The most distinctive residue of this site was a tryptophan, set in a strand of the target and lying beside helices that offer both greasy and acidic side chains. The target was a RelE/ParE family toxin of a type II toxin-antitoxin system from Flavobacterium, and the sequence used may be one domain of it. The binder was a nanobody, numbered sequentially along its chain. Every structure and binding effect described here was computed, and only experiments could confirm them.

Target sequence: MEVIWTEKAEKTYSKNYEYLVENWSLTIAEKFDEEVLKTIDIISKNPHLGLYNRDFDFSSILVVKQITLFYTVVGGKILLLLFHDNRQKEVKDLF
Starting binder sequence: QVQLQESGGGLVQPGGSLRLSCAASGTDVSSFKMGWYRQAPGKERELVASIFRDGKTVYAESVEGRFTISRDNVKNTLYLQMNSLKPEDTAMYYCRDFRSRSWGQGTQVTVSS

Predicted complex (target, then binder):
């Protein structure tokens, strides 16, 4: 299934990666990258594996302990919505 | 369909320089993160350098100050300028487009006396 990056998904991914480089290490940031790519590959093959939220009509999947990927399926494609830092406010506050 | 074609590798003496190119099609080299990775025989593939949409760059510690990542939006090409090359820089070098998860086929760099 084709995967589409929204602007918000790109910005939130970059923010999380940069945070890891600046506050931890390049090695940790690269491990995060590998988990991102692995997660996208998984959902591209099985888009229904994420936890579906019926209130907002999207799915979520854990990338690493601290970061959740939110996505939806539209027109036979996967739309990446955002990479959320789990220590931040609830998803409902982002919409 | 995204395609990435690396070129510019070769045999060079220690202290020499090479410039790698990655010609892209099906994607815009400036639209998202792109990077150069390398893999030496018997080792895992490792990051060499990345460049983000806003132009920020990240380098592996082993190459910082010697290598420079850049891109040319007109030619839709990613570059890696490699200066002060050392034998430990010997590897197959790969271009990566992070958005599409695409890799090029690689170009060999060999640094030997």
């Amino acid at each position: 299934m084709e995967v589409i990056w929204t602007e918000k998904a790109e910005k939130t991914y970059s923010k999380n990666y940069e945070y890891l480089v600046e506050n931890w290490s390049l090695t940790i940031a690269e491990k995060f990258d590998e988990e991102v790519l692995k997660t996208i590959d998984i959902i591209s093959k099985n888009p229904h594996l994420g936890l579906y939220n019926r209130d907002f009509d999207f799915s979520s999947i854990l990338v690493v302990k601290q970061i959740t990927l939110f996505y939806t399926v539209v027109g036979g494609k996967i739309l990446l919505l955002l990479f959320h830092d789990n220590r931040q406010k609830e998803v409902k506050d982002l919409f | 369909q995204v395609q990435l074609q690396e070129s510019g590798g070769g045999l060079v003496q220690p202290g020499g320089s090479l410039r790698l190119s990655c010609a892209a099609s099906g994607t815009d080299v400036s639209s998202f993160k792109m990077g150069w990775y390398r893999q030496a025989p018997g080792k895992e593939r490792e990051l060499v350098a990345s460049i983000f949409r806003d132009g920020k760059t990240v380098y592996a510690e082993s190459v910082e100050g010697r290598f420079t990542i850049s891109r040319d939006n007109v030619k839709n090409t990613l570059y890696l300028q490699m200066n002060s090359l050392k034998p430990e820089d010997t590897a197959m070098y790969y271009c990566r487009d992070f958005r599409s998860r695409s890799w090029g086929q690689g170009t060999q760099v060999t640094v030997s006396s």

That tryptophan was the target's W5. In the starting model the binder's F32 (CDR1), F98 and R99 (both CDR3) packed against it. F98 also reached the target's Y13, D33, V36 and L37, while the binder's R101 lay on L37 and I40. Charge pairs surrounded this greasy center: the binder's K33 with the target's D33, R53 and R99 with E10, and K56 with E18. F52 in CDR2 rested on Y17. From the framework, L47 covered L26 and E30, and Y37 hydrogen-bonded to E30.

The first variant carried K33L in CDR1 and R101K in CDR3. Together, these mutations in the binder were expected to lower affinity for the target sharply, and the start was kept. K33 had hydrogen-bonded to the target's Y13 and formed a salt bridge with D33; R101 had packed on L37 and I40. The new model was too uncertain for contacts to be read. Leucine cannot pair with an acid, which may have contributed, but the two mutations were not separated.

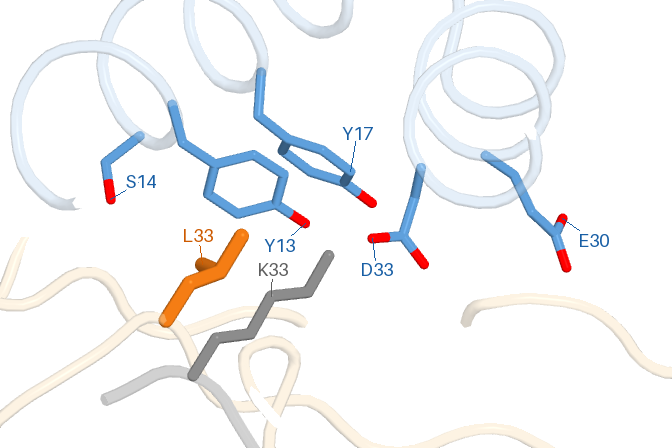
K33L in CDR1, with the old side chain in gray, the new one in orange and the target's Y13, S14, Y17, E30 and D33 in blue. Here and below, any dashes link polar atoms that lie close in one sampled model; only those that persist from model to model count as bonds in the text.

When F52Y, a CDR2 mutation, was introduced into the best design so far, predicted binding was greatly weakened, and the start stayed in place. F52 had packed on the target's Y17. Tyrosine keeps the ring and adds a polar hydroxyl, which perhaps suited this greasy contact poorly. The variant's placement was unreliable, so its contacts could not settle the matter.

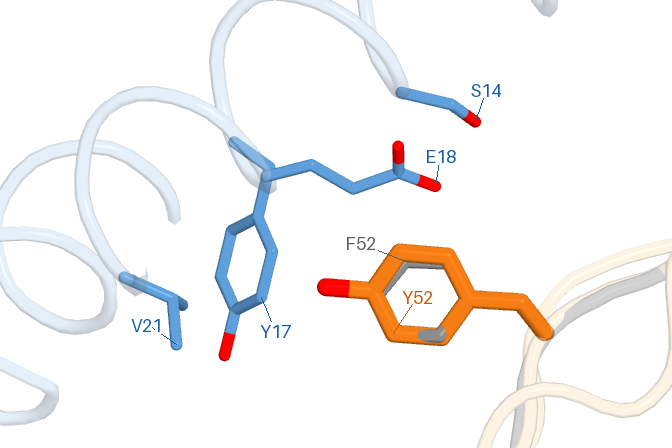
F52Y laid onto the earlier design's pose, near the target's S14, Y17, E18 and V21.

Next came R96I, in CDR3. This binder was predicted to bind more weakly than the best design so far, and it was not carried forward. Both the old arginine and the new isoleucine made only marginal contact with the target's L37. The larger change was next door, where F98 lost its packing on W5, Y13 and D33, although K56 gained a salt bridge with E22. Losing a positive charge near an acidic stretch of the target may have mattered.

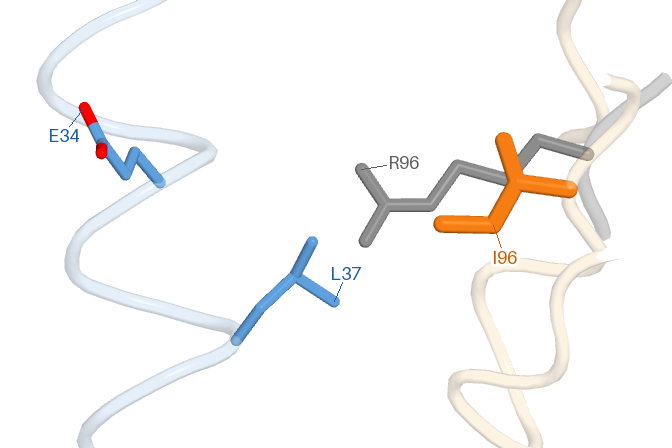
R96I beside the target's E34 and L37.

The next variant combined R96I with F98P, both in CDR3. Benchmarked against the best design so far, it ranked lower for predicted binding, so the start remained the reference. F98 had spanned W5, Y13, D33, V36 and L37; P98 only grazed L37, and I96 held no steady contact. K33 gained packing on Y17, and F52 on E18. Proline's smaller, rigid side chain probably could not replace the phenyl ring, though R96I was present too.

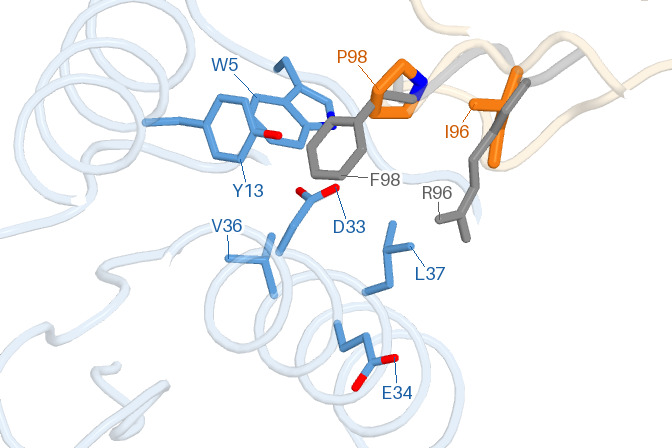
F98P and R96I near the target's W5, Y13, D33, E34, V36 and L37.

S31Y in CDR1 was then joined by F98N and R99K in CDR3. The three mutations in the binder were expected to lower affinity for the target by a wide margin, and none was kept. Y31 gained a hydrogen bond to the target's E10, but K99 lost the salt bridge R99 had made there and nearly all its contact with W5. N98 hydrogen-bonded to D33 in place of F98's broad packing. A small polar amide was probably a poor substitute for an aromatic ring, but the trio hid each mutation's share.

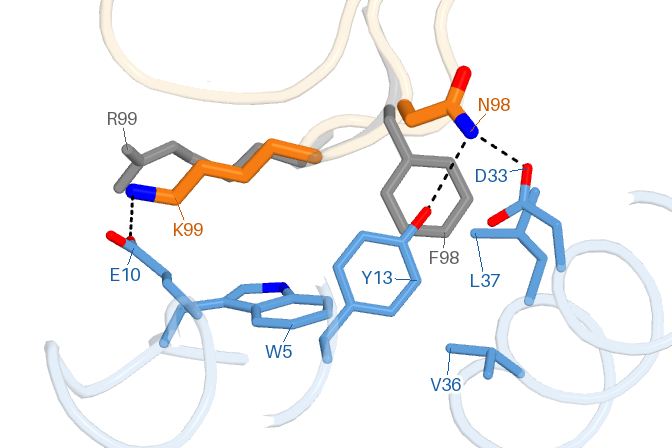
F98N and R99K near the target's W5, E10, Y13, D33, V36 and L37.

When K56N in CDR2 and R101H in CDR3 were introduced into the best design so far, predicted binding was again greatly weakened, and the start stood. K56 had paired with the target's E18, and R101 had packed on L37 and I40. Asparagine has no charge to offer E18, a plausible part of the loss. The new pose was too uncertain to show what either replacement did.

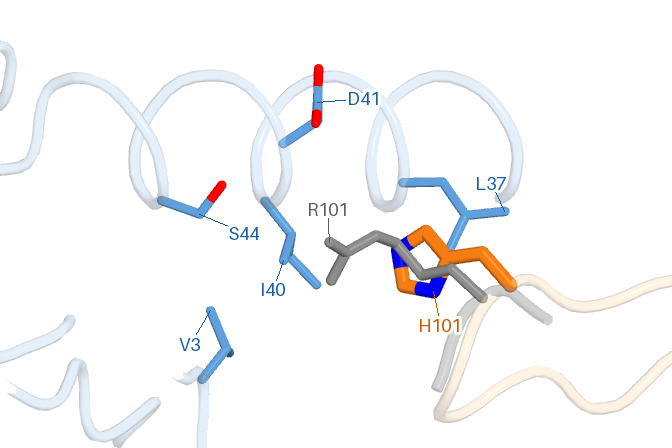
R101H near the target's V3, L37, I40, D41 and S44.

D28T in CDR1 and T57I in CDR2 were evaluated as a pair. This binder was predicted to bind more strongly than the best design so far, so both mutations were carried forward. Neither position had a steady contact with the target before or after. The contacts therefore do not explain the gain, and nothing showed which mutation was responsible.

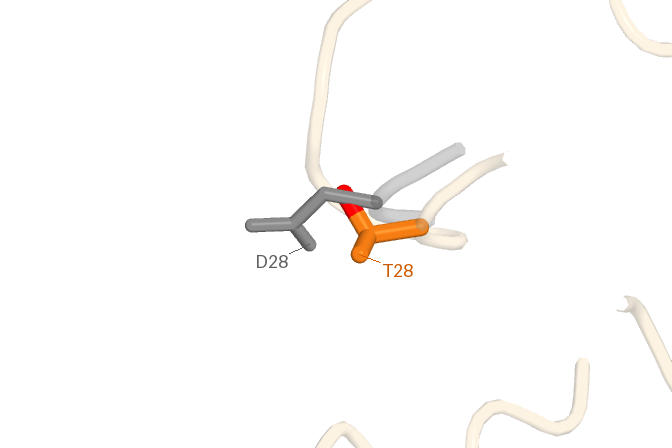
D28T in CDR1, where no target residue lies close enough to be drawn.

Y59H in CDR2 was next paired with F98V in CDR3. Benchmarked against the best design so far, the variant ranked equally for predicted binding, and the existing design was retained. H59 brushed the target's L26 just as Y59 had. V98 kept only the W5 packing, but R96 gained a salt bridge with D33, K33 packed on Y17, and R99's backbone hydrogen-bonded to W5. Those gains may have offset the smaller side chain at 98.

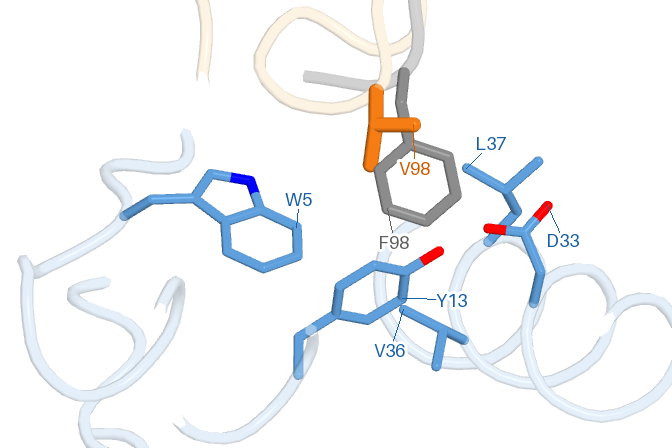
F98V near the target's W5, Y13, D33, V36 and L37.

F32Y in CDR1 came with F52E in CDR2. This pair in the binder was expected to lower affinity for the target severely, and neither was adopted. F32 had packed on W5, E10 and Y13, and F52 on S14 and Y17. No trustworthy pose emerged. Glutamate would bring negative charge to a greasy contact with the acidic E18 nearby, a likely handicap, though F32Y could have contributed.

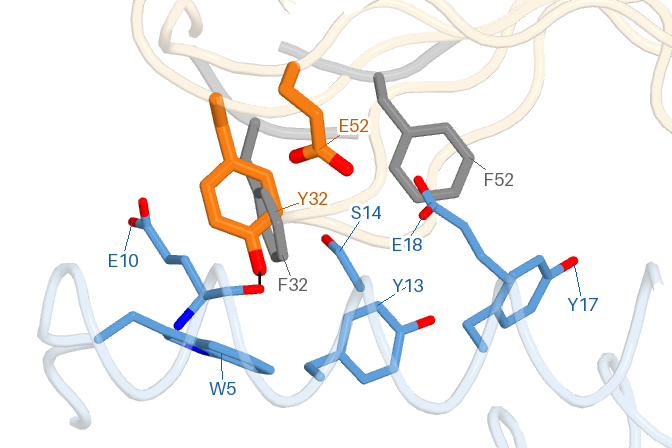
F32Y and F52E near the target's W5, E10, Y13, S14, Y17 and E18.

When R53S in CDR2, F98L and R99K in CDR3 were introduced into the best design so far, predicted binding was improved, and all three were carried forward. S53 gave up R53's salt bridge with E10, while K99 kept its own and added packing on W5 and a backbone hydrogen bond to it. L98 still packed on Y13 and L37. Elsewhere, K33 gained a salt bridge with E30, and R96 one with D33. These charge pairs may have outweighed the lost one, but the mutations were not isolated.

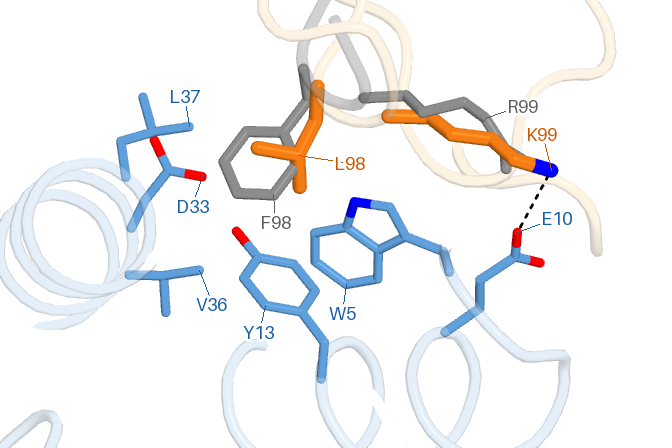
F98L and R99K near the target's W5, E10, Y13, D33, V36 and L37.

F52P in CDR2 was evaluated alone. This binder was predicted to bind far more weakly than the best design so far, which therefore remained unchanged. F52 had packed on S14 and Y17; P52 made no steady contact. K33 also lost its salt bridge with E30, and K56 its packing on E18, while R96 gained a salt bridge with E34. The loss of the aromatic surface probably mattered most.

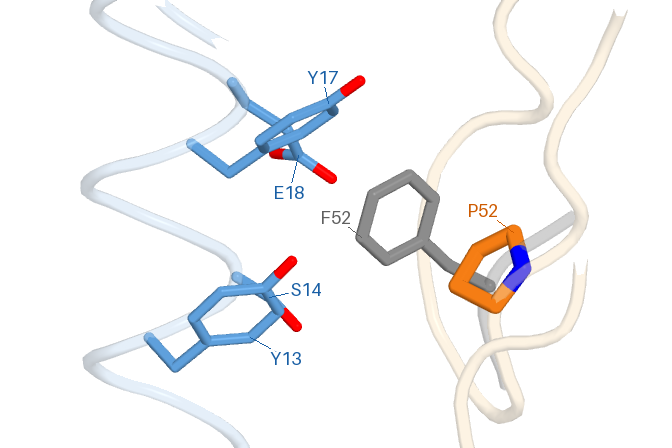
F52P near the target's Y13, S14, Y17 and E18.

K99F followed, again in CDR3. Benchmarked against the best design so far, the variant ranked lower for predicted binding, and K99 was retained. F99 packed widely, on W5, Y13, V36, L37 and I40, but could not make the lysine's salt bridge with E10. L98 lost Y13, and R101 lost I40. More greasy contact apparently did not repay the lost charge and the displaced neighbors.

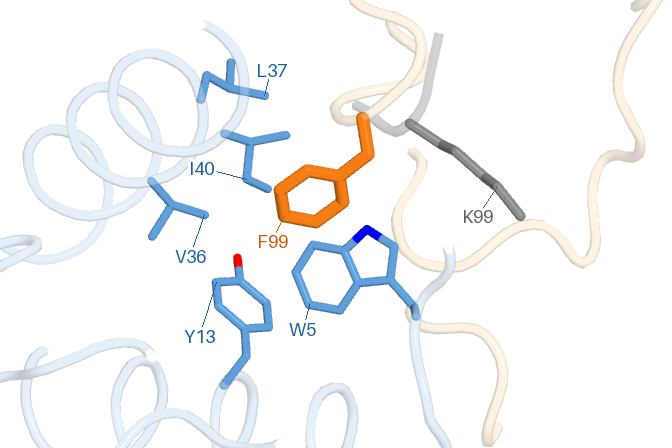
K99F, with the old binder laid onto the new pose, near the target's W5, Y13, V36, L37 and I40.

F52W, in CDR2, was another single mutation. In the binder it was expected to raise affinity for the target, and W52 was carried forward. It kept F52's packing on S14 and Y17 and added Y13. K33 lost its packing on Y13, and K56 its packing on E18. The larger aromatic surface offers a reasonable explanation for the gain.

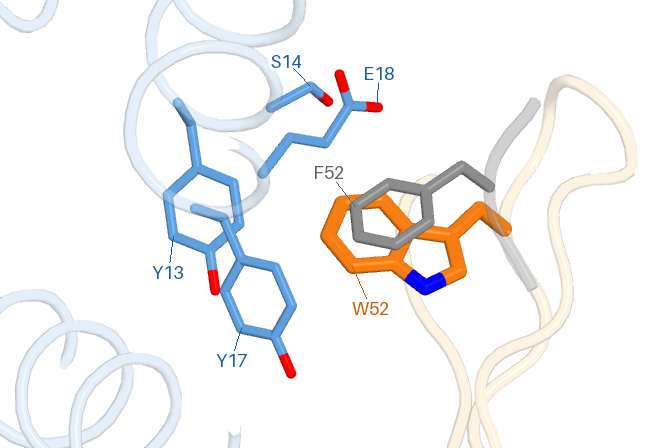
F52W near the target's Y13, S14, Y17 and E18.

When F32Y in CDR1, K56Y in CDR2 and L98N in CDR3 were introduced into the best design so far, predicted binding was greatly weakened, and none was kept. Y32 retained the contacts of F32. Y56 packed on E18 but lost the salt bridge. N98 hydrogen-bonded to Y13 and D33 and kept L37, yet lost W5, and R96 lost its salt bridge with D33. The missing charge pairs probably hurt, with no single mutation identifiable as the cause.

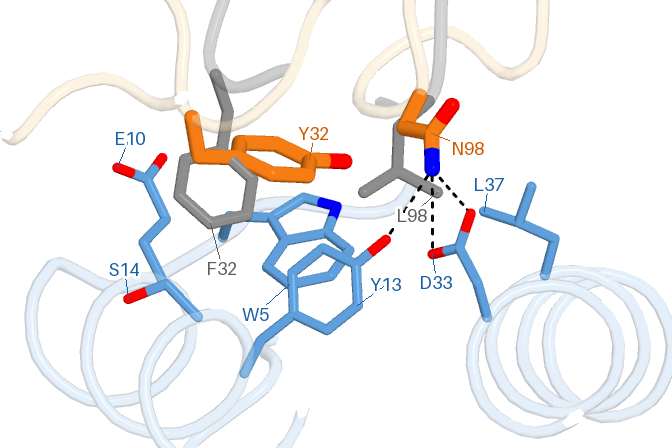
F32Y and L98N near the target's W5, E10, Y13, S14, D33 and L37.

F32M in CDR1 was combined with R96Y and L98Q in CDR3. This binder was predicted to bind far more weakly than the best design so far, which was kept. M32 covered the same target residues as F32. Y96 packed on L37 but lost the salt bridge with D33, and Q98 hydrogen-bonded to Y13 and D33 while losing W5 and L37. Replacing charge and greasy surface together probably cost more than the new hydrogen bonds returned.

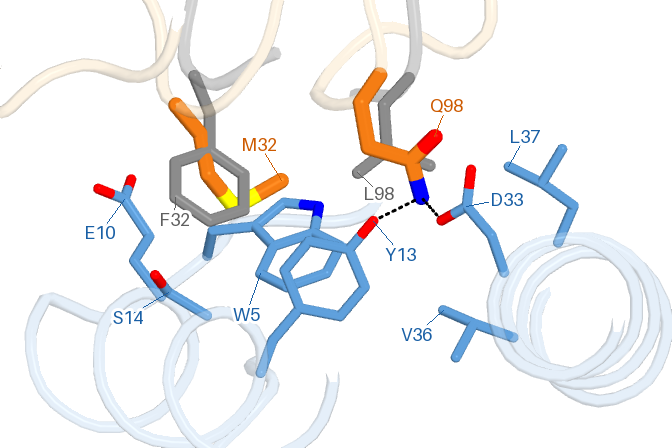
L98Q and F32M near the target's W5, E10, Y13, S14, D33, V36 and L37.

R101Q tested CDR3 with one change. Benchmarked against the best design so far, the variant ranked much lower for predicted binding, so R101 stayed. Q101 held L37 but lost I40. Farther off, K33 lost its hydrogen bond to Y13, V58 its packing on L26, and L98 its packing on W5. Glutamine is shorter and uncharged, which may explain why it could not stand in for arginine.

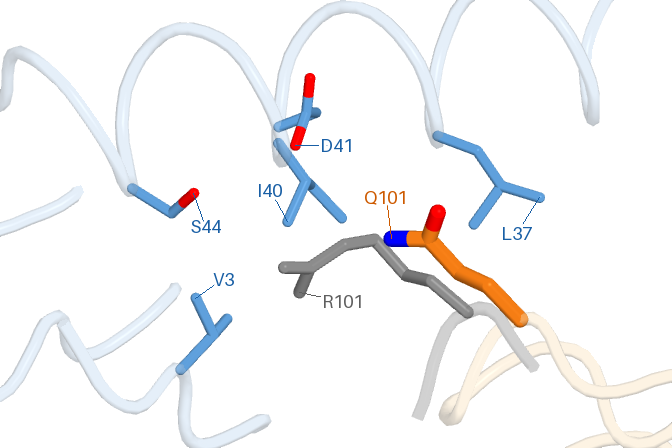
R101Q near the target's V3, L37, I40, D41 and S44.

W52Y in CDR2 was grouped with R96H and R101V in CDR3. Together in the binder they were expected to lower affinity for the target drastically, and all were left out. Y52 kept only Y13, H96 lost the salt bridge with D33, and V101 exchanged L37 for V3 while keeping I40. K33 also lost its salt bridge with E30. Weaker charge pairing and a smaller aromatic surface are both plausible causes, not separable here.

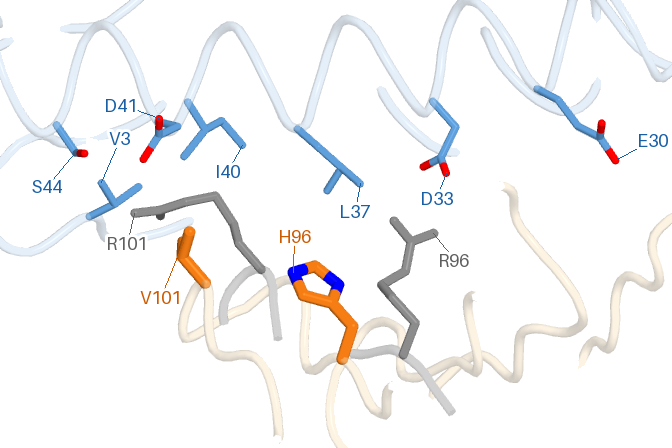
R101V and R96H near the target's V3, E30, D33, L37, I40, D41 and S44.

When W52V in CDR2, K99L and R101F in CDR3 were introduced into the best design so far, predicted binding was greatly weakened, and the design was left as it was. W52 had packed on Y13, S14 and Y17, K99 had paired with E10, and R101 had covered L37 and I40. The pose could not be trusted. The variant removed two positive charges and a large aromatic ring, a likely but unapportioned cost.

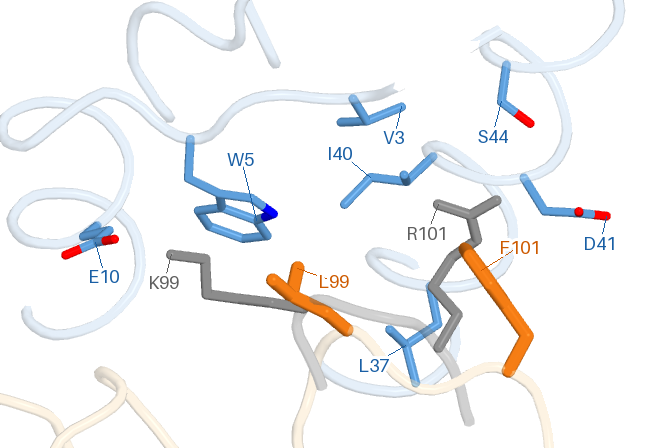
R101F and K99L near the target's V3, W5, E10, L37, I40, D41 and S44.

The overall best was therefore the design with D28T, F52W, R53S, T57I, F98L and R99K, predicted to bind far more strongly than the start.

Final binder sequence: QVQLQESGGGLVQPGGSLRLSCAASGTTVSSFKMGWYRQAPGKERELVASIWSDGKIVYAESVEGRFTISRDNVKNTLYLQMNSLKPEDTAMYYCRDLKSRSWGQGTQVTVSS

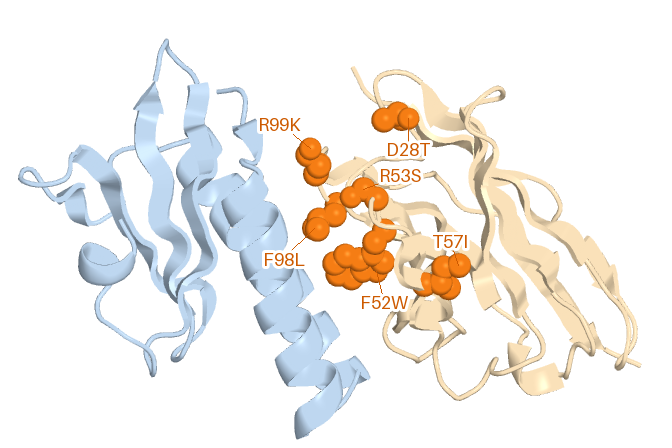
The whole final complex, with the target in pale blue, the binder in pale orange and the side chains changed from the start as orange spheres.

For this target, the predictions favored a greasy center framed by positive charge. Position 52 wanted a large aromatic without a hydroxyl: W beat F, while Y and P failed as single mutations. At 98, leucine served in the best design and valine held level in company; asparagine and glutamine appeared only in losing combinations, so avoiding them is sensible but unproven.

Positive side chains suited 33, 56, 96 and 99, facing the acidic D33, E30, E18 and E10. The single mutations R96I and K99F support that at 96 and 99; at 33 and 56 the evidence came only from combinations. R101 should stay, since even glutamine was costly. F32 is the safe choice against W5 and Y13, although its replacements were never tested alone. The gain from D28T with T57I remains unexplained, and is best treated as a pair.